# Covering the Edge of a Rhodanese Domain

The target is a bacterial rhodanese domain-containing protein, and the surface at stake is a strip of mixed charge. At one end, a helix offers N26, M29 and S30, and runs into an acidic loop, E31 to D33. Beside it lie P53, G54 and A55, near the target's tail, where D128 and E130 add more negative charge. At the other end, K76, R79 and K85 are interspersed with acids such as E78, D82 and D84.

The binder is a 76-residue minibinder that lays two of its helices, helix 2 and helix 3, across this strip. Both the structures and the effects of each swap are computed, read from a structure prediction model's view of the interface, and nothing here was measured.

Target sequence: MSKKTFSKIVSESAENLDVINSDQLNDLMSEDDNLVILDVSDKETVEDRGFVPGAVNISLGTLYYKADSEVPDDYKDERIQDRDKKVVMTCSIGACAAIGGKLLKDMGFNDVVLLEGGVEAWKKSGYDIEK

Starting design: SEEAIRRLRELIEEARRAAADENPENLEEKRRTRRRLRRLAHQNRPAMSEEDKRTAHEAQQLLQAAIGRAERELRQ

The two are predicted to dock like this:
Amino acid sequence: MSKKTFSKIVSESAENLDVINSDQLNDLMSEDDNLVILDVSDKETVEDRGFVPGAVNISLGTLYYKADSEVPDDYKDERIQDRDKKVVMTCSIGACAAIGGKLLKDMGFNDVVLLEGGVEAWKKSGYDIEK
Amino acid sequence: SEEAIRRLRELIEEARRAAADENPENLEEKRRTRRRLRRLAHQNRPAMSEEDKRTAHEAQQLLQAAIGRAERELRQ
């Protein structure tokens, strides 16, 4: 078996994810009724960096079971259970978000997109951060 | 803008009540409240105090969880 590196895992995860930029996300936030913004950074990172307003924070390391529909109820996060929601994947720059996005698609989420450049690009575009 | 912030605060309270409502048959009402809160908070973000931002965020998270619970219960 060939080894996979982090960069290879990220690139393979991103191959089948649609990508939107910060301006498109800002428009969706005012228009799309079925939007979930998911930040997969660790809690400590989010507390230090801030997050896109309204984002649900679920660390990538726990997303496997918190998004699953067949684990016991106390493992679930009810905010990320509907496979028909549009999910915008974020993290600091987008690498872990791509991995999480692939995971959600494998779990049956139908509309998963990646925020280009993550929260850092969002900030650079001049949009507000929540802490 | 003062009027909009007052409406926002009213809607935050409405969202908290909707999140606390345990009846899954009120799902569409919860969804409507989520849409209104998200839009109004987004439109008025420059005028929101830090407290308004925090309470709006908390209400959104509570309501999103309540919607998820109701959706799951109705699928069963």
């Amino acid at each position: 078996m060939s080894k996979k590196t982090f960069s290879k895992i990220v690139s393979e995860s991103a191959e089948n994810l649609d990508v939107i930029n910060s301006d498109q996300l800002n428009d969706l936030m005012s228009e799309d009724d079925n939007l979930v913004i998911l930040d997969v950074s660790d809690k400590e990172t989010v507390e230090d960096r801030g997050f896109v307003p309204g984002a649900v924070n679920i660390s990538l390391g726990t997303l496997y079971y918190k998004a699953d529909s067949e684990v016991p109820d106390d493992y679930k996060d009810e905010r990320i259970q509907d496979r028909d929601k549009k999910v915008v994947m974020t993290c600091s720059i987008g690498a872990c978000a791509a991995i999480g996005g692939k995971l959600l698609k494998d779990m049956g989420f139908n509309d998963v997109v990646l925020l280009e450049g993550g929260v850092e690009a969002w900030k650079k575009s001049g949009y507000d951060i929540e802490k | 803008s003062e009027e909009a912030i007052r409406r926002l605060r009213e809607l935050i309270e409405e969202a908290r009540r909707a999140a606390a409502d345990e009846n899954p048959e009120n799902l569409e009402e919860k969804r409507r409240t989520r849409r209104r809160l998200r839009r109004l908070a987004h439109q008025n973000r420059p005028a929101m105090s830090e407290e308004d931002k925090r309470t709006a965020h908390e209400a959104q998270q509570l309501l999103q969880a309540a919607i998820g619970r109701a959706e799951r219960e109705l699928r069963q």

## Helix 2 between the helix and the acidic tail

The first mutant combines R35Y, H42S, R45F and Q61I. In the starting design, R35 forms a salt bridge with the target's D33, and R45 forms salt bridges with D128 and E130. H42 hydrogen-bonds to N26 and packs against M29, while Q61 on helix 3 hydrogen-bonds to R79 and to the backbone of G54 and A55. The likely effect of the four swaps is that binding gets much weaker, so the start remains the running best. The model settles on no reliable placement for the new side chains. Two positive charges facing acids are gone, which may contribute, but no single swap can be blamed.

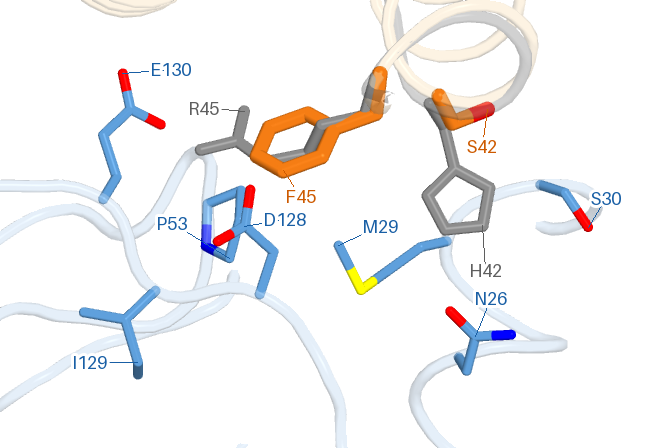
R45F and H42S laid onto the earlier design's pose, near the target's N26, M29, P53, D128 and E130 (old side chains gray, new ones orange, target residues blue). Here and below, any dashes link polar atoms that lie close in one sampled model; some don't hold up in repeat predictions, and the text doesn't count them.

The next mutant carries H42Y alone, at the position that touches N26 and M29. It looks like a worse binder than the running best, and is set aside. The tyrosine's position is not predicted with confidence, so the contacts leave the reason open.

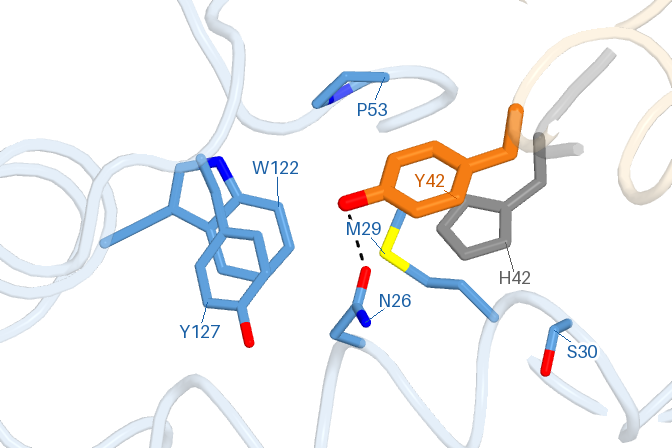
H42Y beside the target's N26, M29, S30, P53, W122 and Y127.

Now come R45N, R54V, R69K and E71M together. R45 bridges to D128 and E130, R54 only grazes E130, R69 lies against E78, and E71 pairs with K85 while sitting close to the like-charged D82. The combination may render the binder far less potent at binding the target than the running best, which stays put. The new contacts are unresolved. Losing the charge pairs of R45 and E71 is a plausible cause, though the swaps can't be separated.

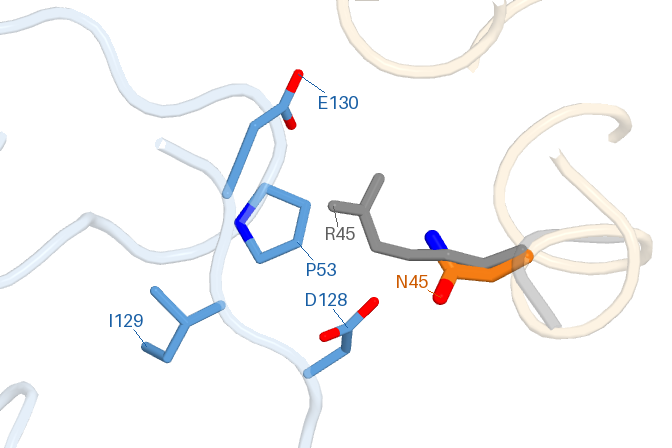
R45N laid onto the earlier design's pose, near the target's P53, D128, I129 and E130.

## Helix 2 beside K85

R34 sits on helix 2 with its positive charge close to the target's K85, a like-charged neighbor. The swap is R34F, on its own. Its likely effect is that binding gets much stronger, and F34 is carried forward in the new running best. The phenylalanine makes no steady contact with the target, so the gain probably comes from removing repulsion rather than from a new grip.

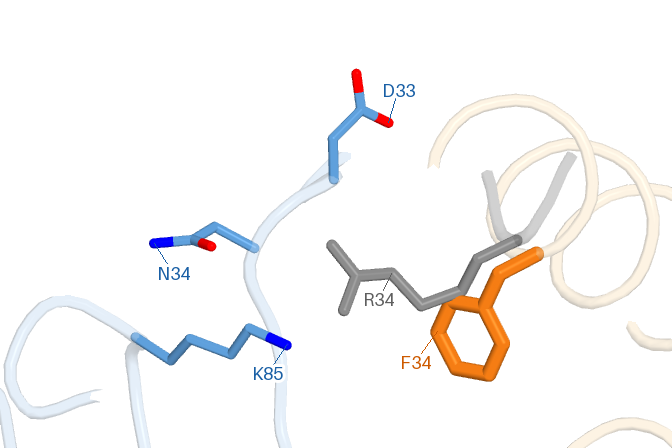
R34F near the target's D33, N34 and K85.

The following mutant takes R38E, R45S, K53L and Q64A. R38 hydrogen-bonds to the backbone of D32 and L35, R45 and K53 both form salt bridges with D128, and Q64 packs on R79. This variant looks like a far worse binder than the running best, and is dropped. No dependable contacts emerge for the replacements. Three positive charges near acidic residues disappear, one of them replaced by a negative charge, which may explain much of the fall.

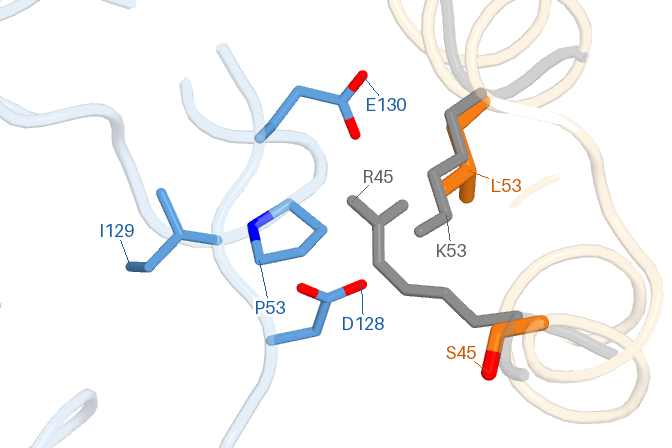
R45S and K53L laid onto the earlier design's pose, near the target's P53, D128, I129 and E130.

Next is H42Q alone. In the running best, H42 hydrogen-bonds to N26, including its backbone, and to S30, and it packs on M29 and S30. The swap may render the binder far less potent at binding the target, and the running best is kept. Q42 still reaches N26 and M29 but loses S30, and nearby R45 loses its hydrogen bond to the backbone of I129. A thinner set of contacts is the likely reason.

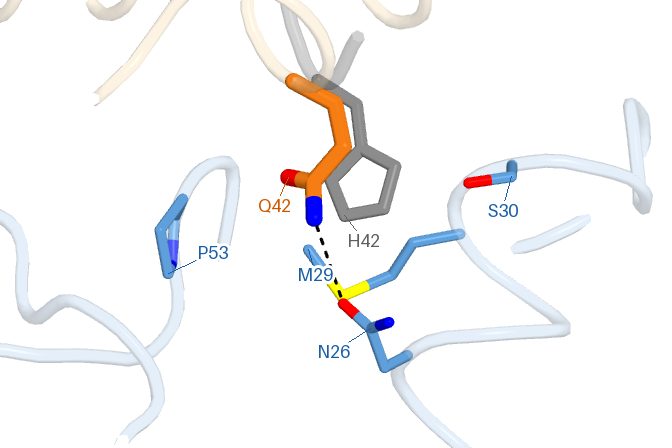
H42Q beside the target's N26, M29, S30 and P53.

## Helix 3 over R79

On helix 3, Q64 packs against the target's R79 and I67 just brushes K85. The mutant is Q64L with I67V. The likely effect of the pair is that binding gets stronger, and both swaps join the running best. Yet L64 still packs on R79 and V67 still only brushes K85, so the listed contacts do not explain the gain or show which swap matters.

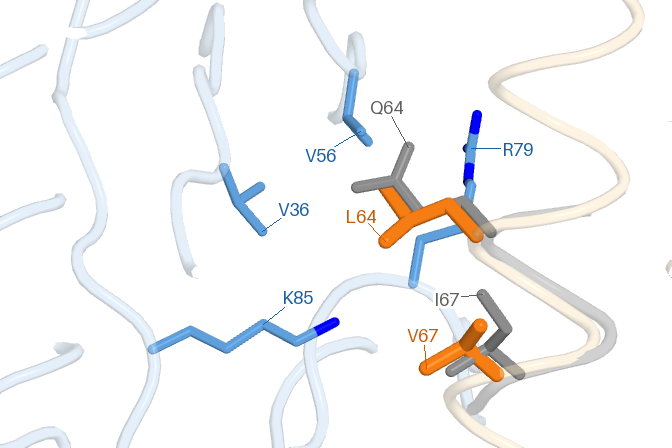
Q64L and I67V near the target's V36, V56, R79 and K85.

H42Y returns, alone again, on this newer background, where H42 touches N26, M29 and S30. This time the variant looks like neither a better nor a worse binder than the running best, and it is not carried forward. Y42 keeps a hydrogen bond to N26 and gains packing on P53, but gives up S30, while R45 no longer packs on D128. Gains and losses may roughly cancel.

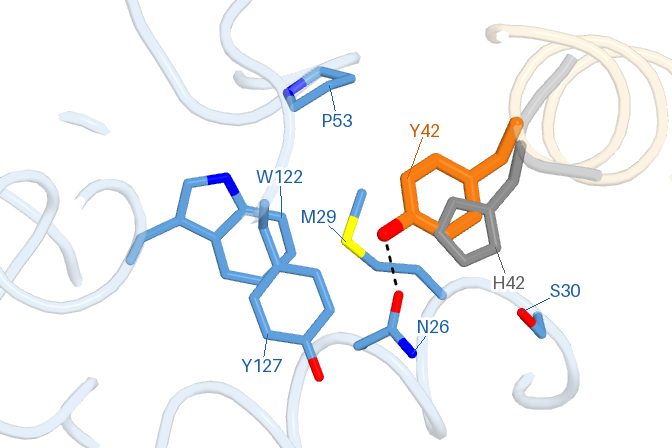
H42Y beside the target's N26, M29, S30, P53, W122 and Y127.

Another mutant brings together H42Q, E50P, Q61D and E71R. H42 makes the contacts just described, E50 touches nothing steadily, Q61 hydrogen-bonds to R79 and to the backbone of G54 and A55, and E71 sits near the like-charged D82. Together they may render the binder far less potent at binding the target, and the running best holds. The new side chains have no trustworthy placement. H42Q was already predicted to be costly alone, so it may contribute here.

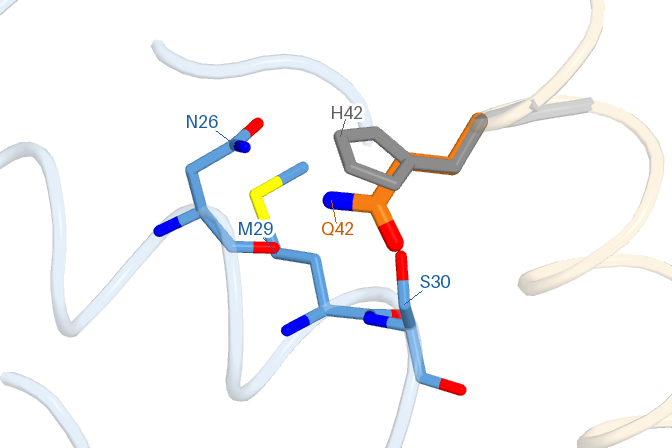
H42Q laid onto the earlier design's pose, near the target's N26, M29 and S30.

The swaps R35M, R45Y, A65R and R75Q follow as a set. R35 packs on D33, R45 bridges to D128 and E130, A65 packs on R79, and R75 has no steady contact. The likely effect is that binding gets much weaker, so none is kept. The model gives no clear picture of the new contacts. Uncharged side chains now face acids, and an arginine is placed near R79, so poorer charge matching is a reasonable suspicion.

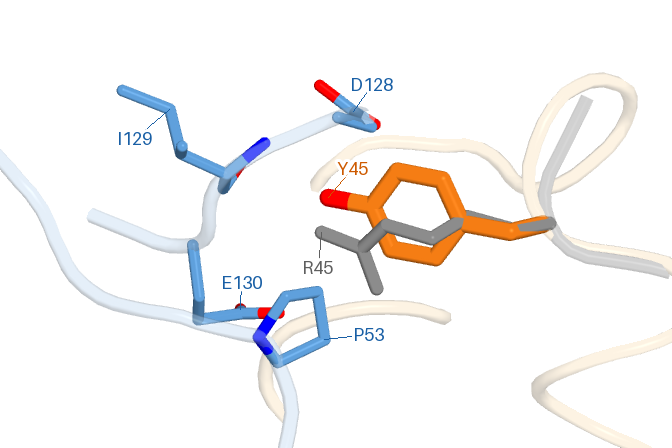
R45Y laid onto the earlier design's pose, near the target's P53, D128, I129 and E130.

## Helix 3 against F51, G54 and E130

H57, on helix 3, packs on the target's F51, G54 and E130. Here H57F is paired with L64E, at the position that packs on R79. The variant looks like a far worse binder than the running best, which does not change. Where the new side chains settle is unclear. A glutamate near R79 might have been expected to pair with it, so simple charge matching doesn't account for the result.

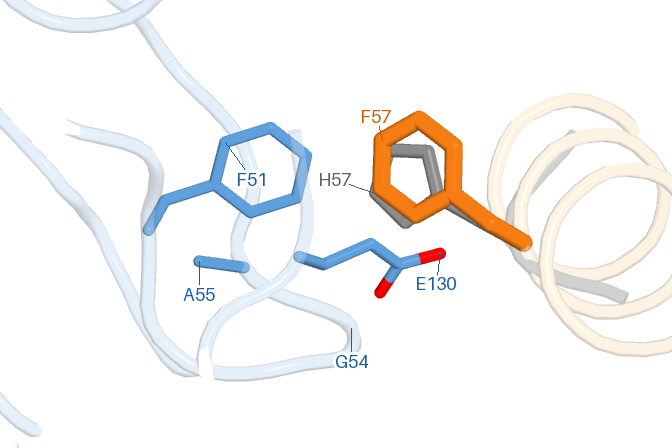
H57F near the target's F51, G54, A55 and E130.

R35S, R38Y, K53Y and R54N come next. R35 packs on D33, R38 hydrogen-bonds to the backbone of D32 and L35 and packs on L35, K53 bridges to D128, and R54 grazes E130. As a group they may render the binder far less potent at binding the target, and they are discarded. The replacements' contacts can't be read reliably, but four positive charges are lost beside an acidic surface, which probably hurts.

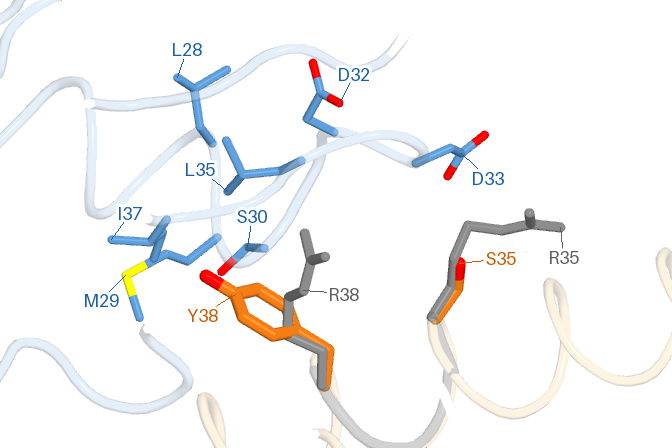
R38Y and R35S laid onto the earlier design's pose, near the target's M29, D32, D33 and L35.

Position 57 changes again in H57T, accompanied by A65Q. H57 touches F51, G54 and E130, while A65 lies on R79. The likely effect of the pair is that binding gets much weaker, leaving the running best in place. T57 still packs on F51 and E130 and hydrogen-bonds to E130, but it loses G54. Q65 stays on R79. The smaller, non-aromatic threonine may simply cover less, though A65Q could share the blame.

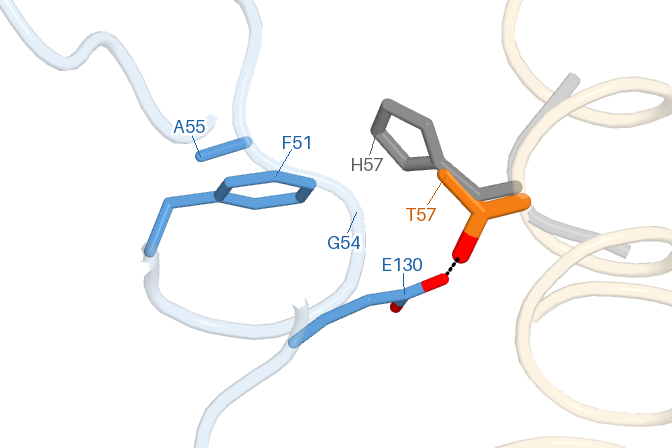
H57T near the target's F51, G54, A55 and E130.

## From N26 across to D82

This mutant joins R7E, H42Y, Q61D and E71N. R7 on helix 1 touches nothing, H42 holds N26, M29 and S30, Q61 reaches R79 and the G54–A55 backbone, and E71 sits near D82. The variant looks like a better binder than the running best, and all four swaps are carried forward. Y42 now packs on M29, P53 and W122, D61 forms a salt bridge with R79, and N71 only grazes Q81 and D82. Elsewhere, the binder's R31 gains a salt bridge with D82, while K53 loses its own with D128. Better charge matching may help, but the credit can't be divided; H42Y alone made no difference on this same background.

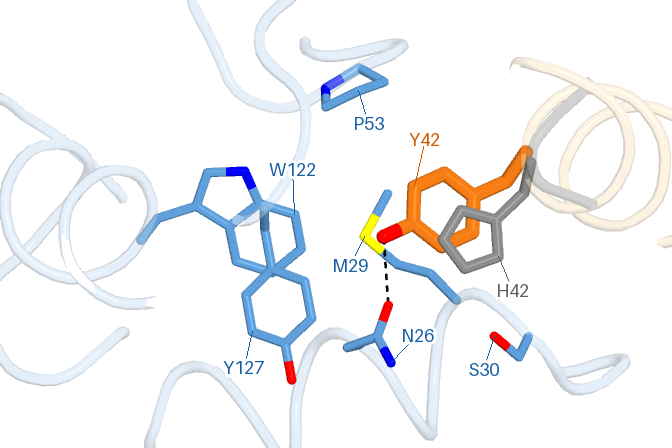
H42Y beside the target's N26, M29, S30, P53, W122 and Y127.

N71K is tried alone, where N71 grazes Q81 and D82. It may render the binder equally potent at binding the target, relative to the running best, and is not adopted. K71 packs on D82 and forms a salt bridge with D84, and F34 now packs on K85, but L64 loses its contact with V36. That loss may offset the added charge pair.

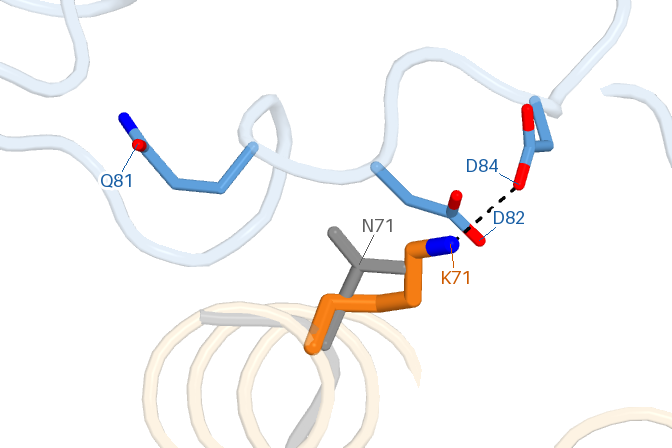
N71K near the target's Q81, D82 and D84.

D61S, also alone, replaces the aspartate that pairs with R79. The likely effect is that binding gets much weaker, so D61 stays. No confident contacts are predicted for S61. Serine has no charge to offer R79, which is the likeliest reason.

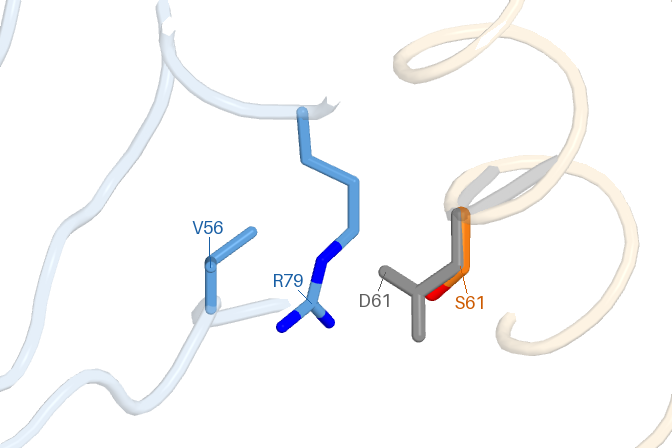
D61S laid onto the earlier design's pose, near the target's V56 and R79.

## The charged flanks

R45L and R72E arrive together. R45 bridges to D128 and E130 and packs on P53; R72, on helix 3, bridges to E78 with K76 nearby. The variant looks like a far worse binder than the running best, and is rejected. L45 still packs on P53 and D128, but its salt bridges are gone. E72 pairs with K76 and sits near the like-charged D73. The lost charge pairs on the tail are a likely factor, not a proven one.

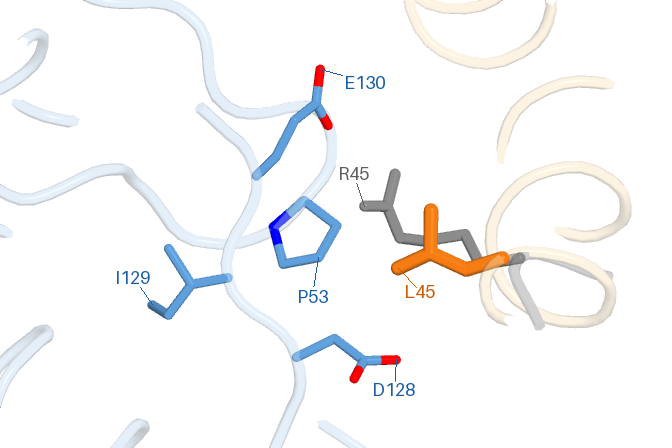
R45L near the target's P53, D128, I129 and E130.

Another mutant combines F34L, R35K, R38A and R72L. F34 lightly touches the target's N34, L35 and K85; R35 packs on D32, D33 and N34; R38 hydrogen-bonds to the backbone of M29 and E31; and R72 bridges to E78. The set may render the binder far less potent at binding the target, so the running best survives. The new contacts are uncertain. Alanine cannot replace R38's side-chain hydrogen bonds, which may be part of the loss.

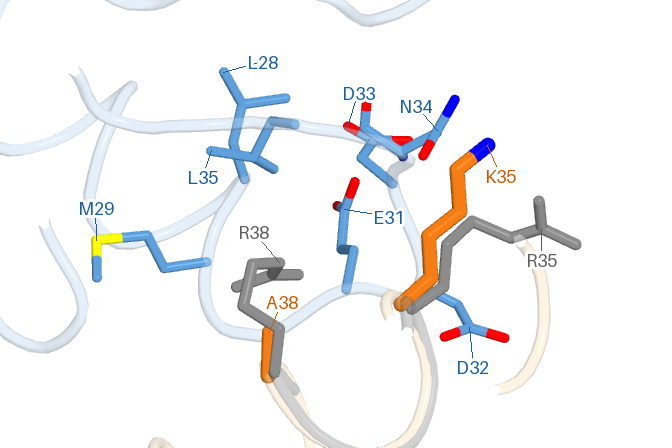
R38A and R35K laid onto the earlier design's pose, near the target's M29, E31, D32, D33 and L35.

## The design that remains

The overall best is the mutant that added R7E, H42Y, Q61D and E71N to the earlier R34F, Q64L and I67V. It is predicted to bind far better than the start.

Final design: SEEAIRELRELIEEARRAAADENPENLEEKRRTFRRLRRLAYQNRPAMSEEDKRTAHEAQDLLLAAVGRANRELRQ

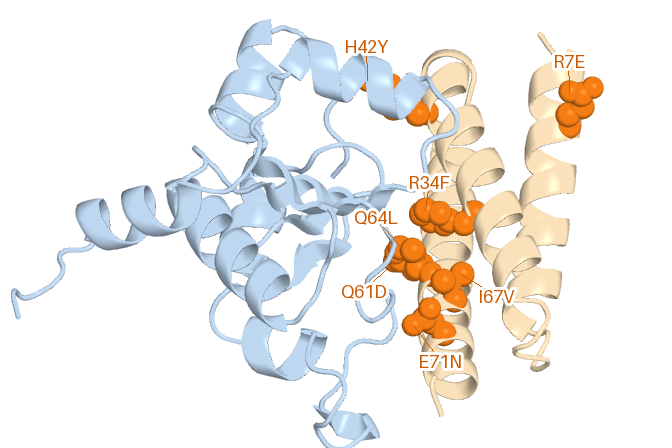
The whole final complex, with the target in pale blue, the binder in pale orange, and the side chains that differ from the start as orange spheres.

## What this target wants from a binder

The predictions favor positive side chains on helix 2 facing the target's acids. Arginine at 45 meets D128 and E130, and every replacement tried (F, N, S, Y and L) came with a large predicted loss. Arginines at 35 and 38 serve the D32–D33 loop and nearby backbone, and no substitute there fared well either. All of these swaps came in groups, so each position's own share is uncertain.

Position 34 is the exception. Beside K85, the predictions favor an uncharged phenylalanine over arginine; leucine was tried only in a losing group.

Position 42 wants a side chain that reaches both N26 and M29. Histidine and tyrosine both serve, depending on the background, while glutamine is predicted to be costly even alone.

On helix 3, histidine at 57 suits F51, G54 and E130 better than phenylalanine or threonine did, though each came with a partner swap. Near R79, aspartate at 61 is favored in the final background, and serine there is clearly disfavored. Leucine at 64 appears in the best design, but its separate value is unknown. Position 71 is more forgiving: asparagine and lysine come out about even.

The broad advice is to match charge locally. The predictions favor positive side chains by the acidic loop and tail, a negative one by R79, and no positive charge crowding K85.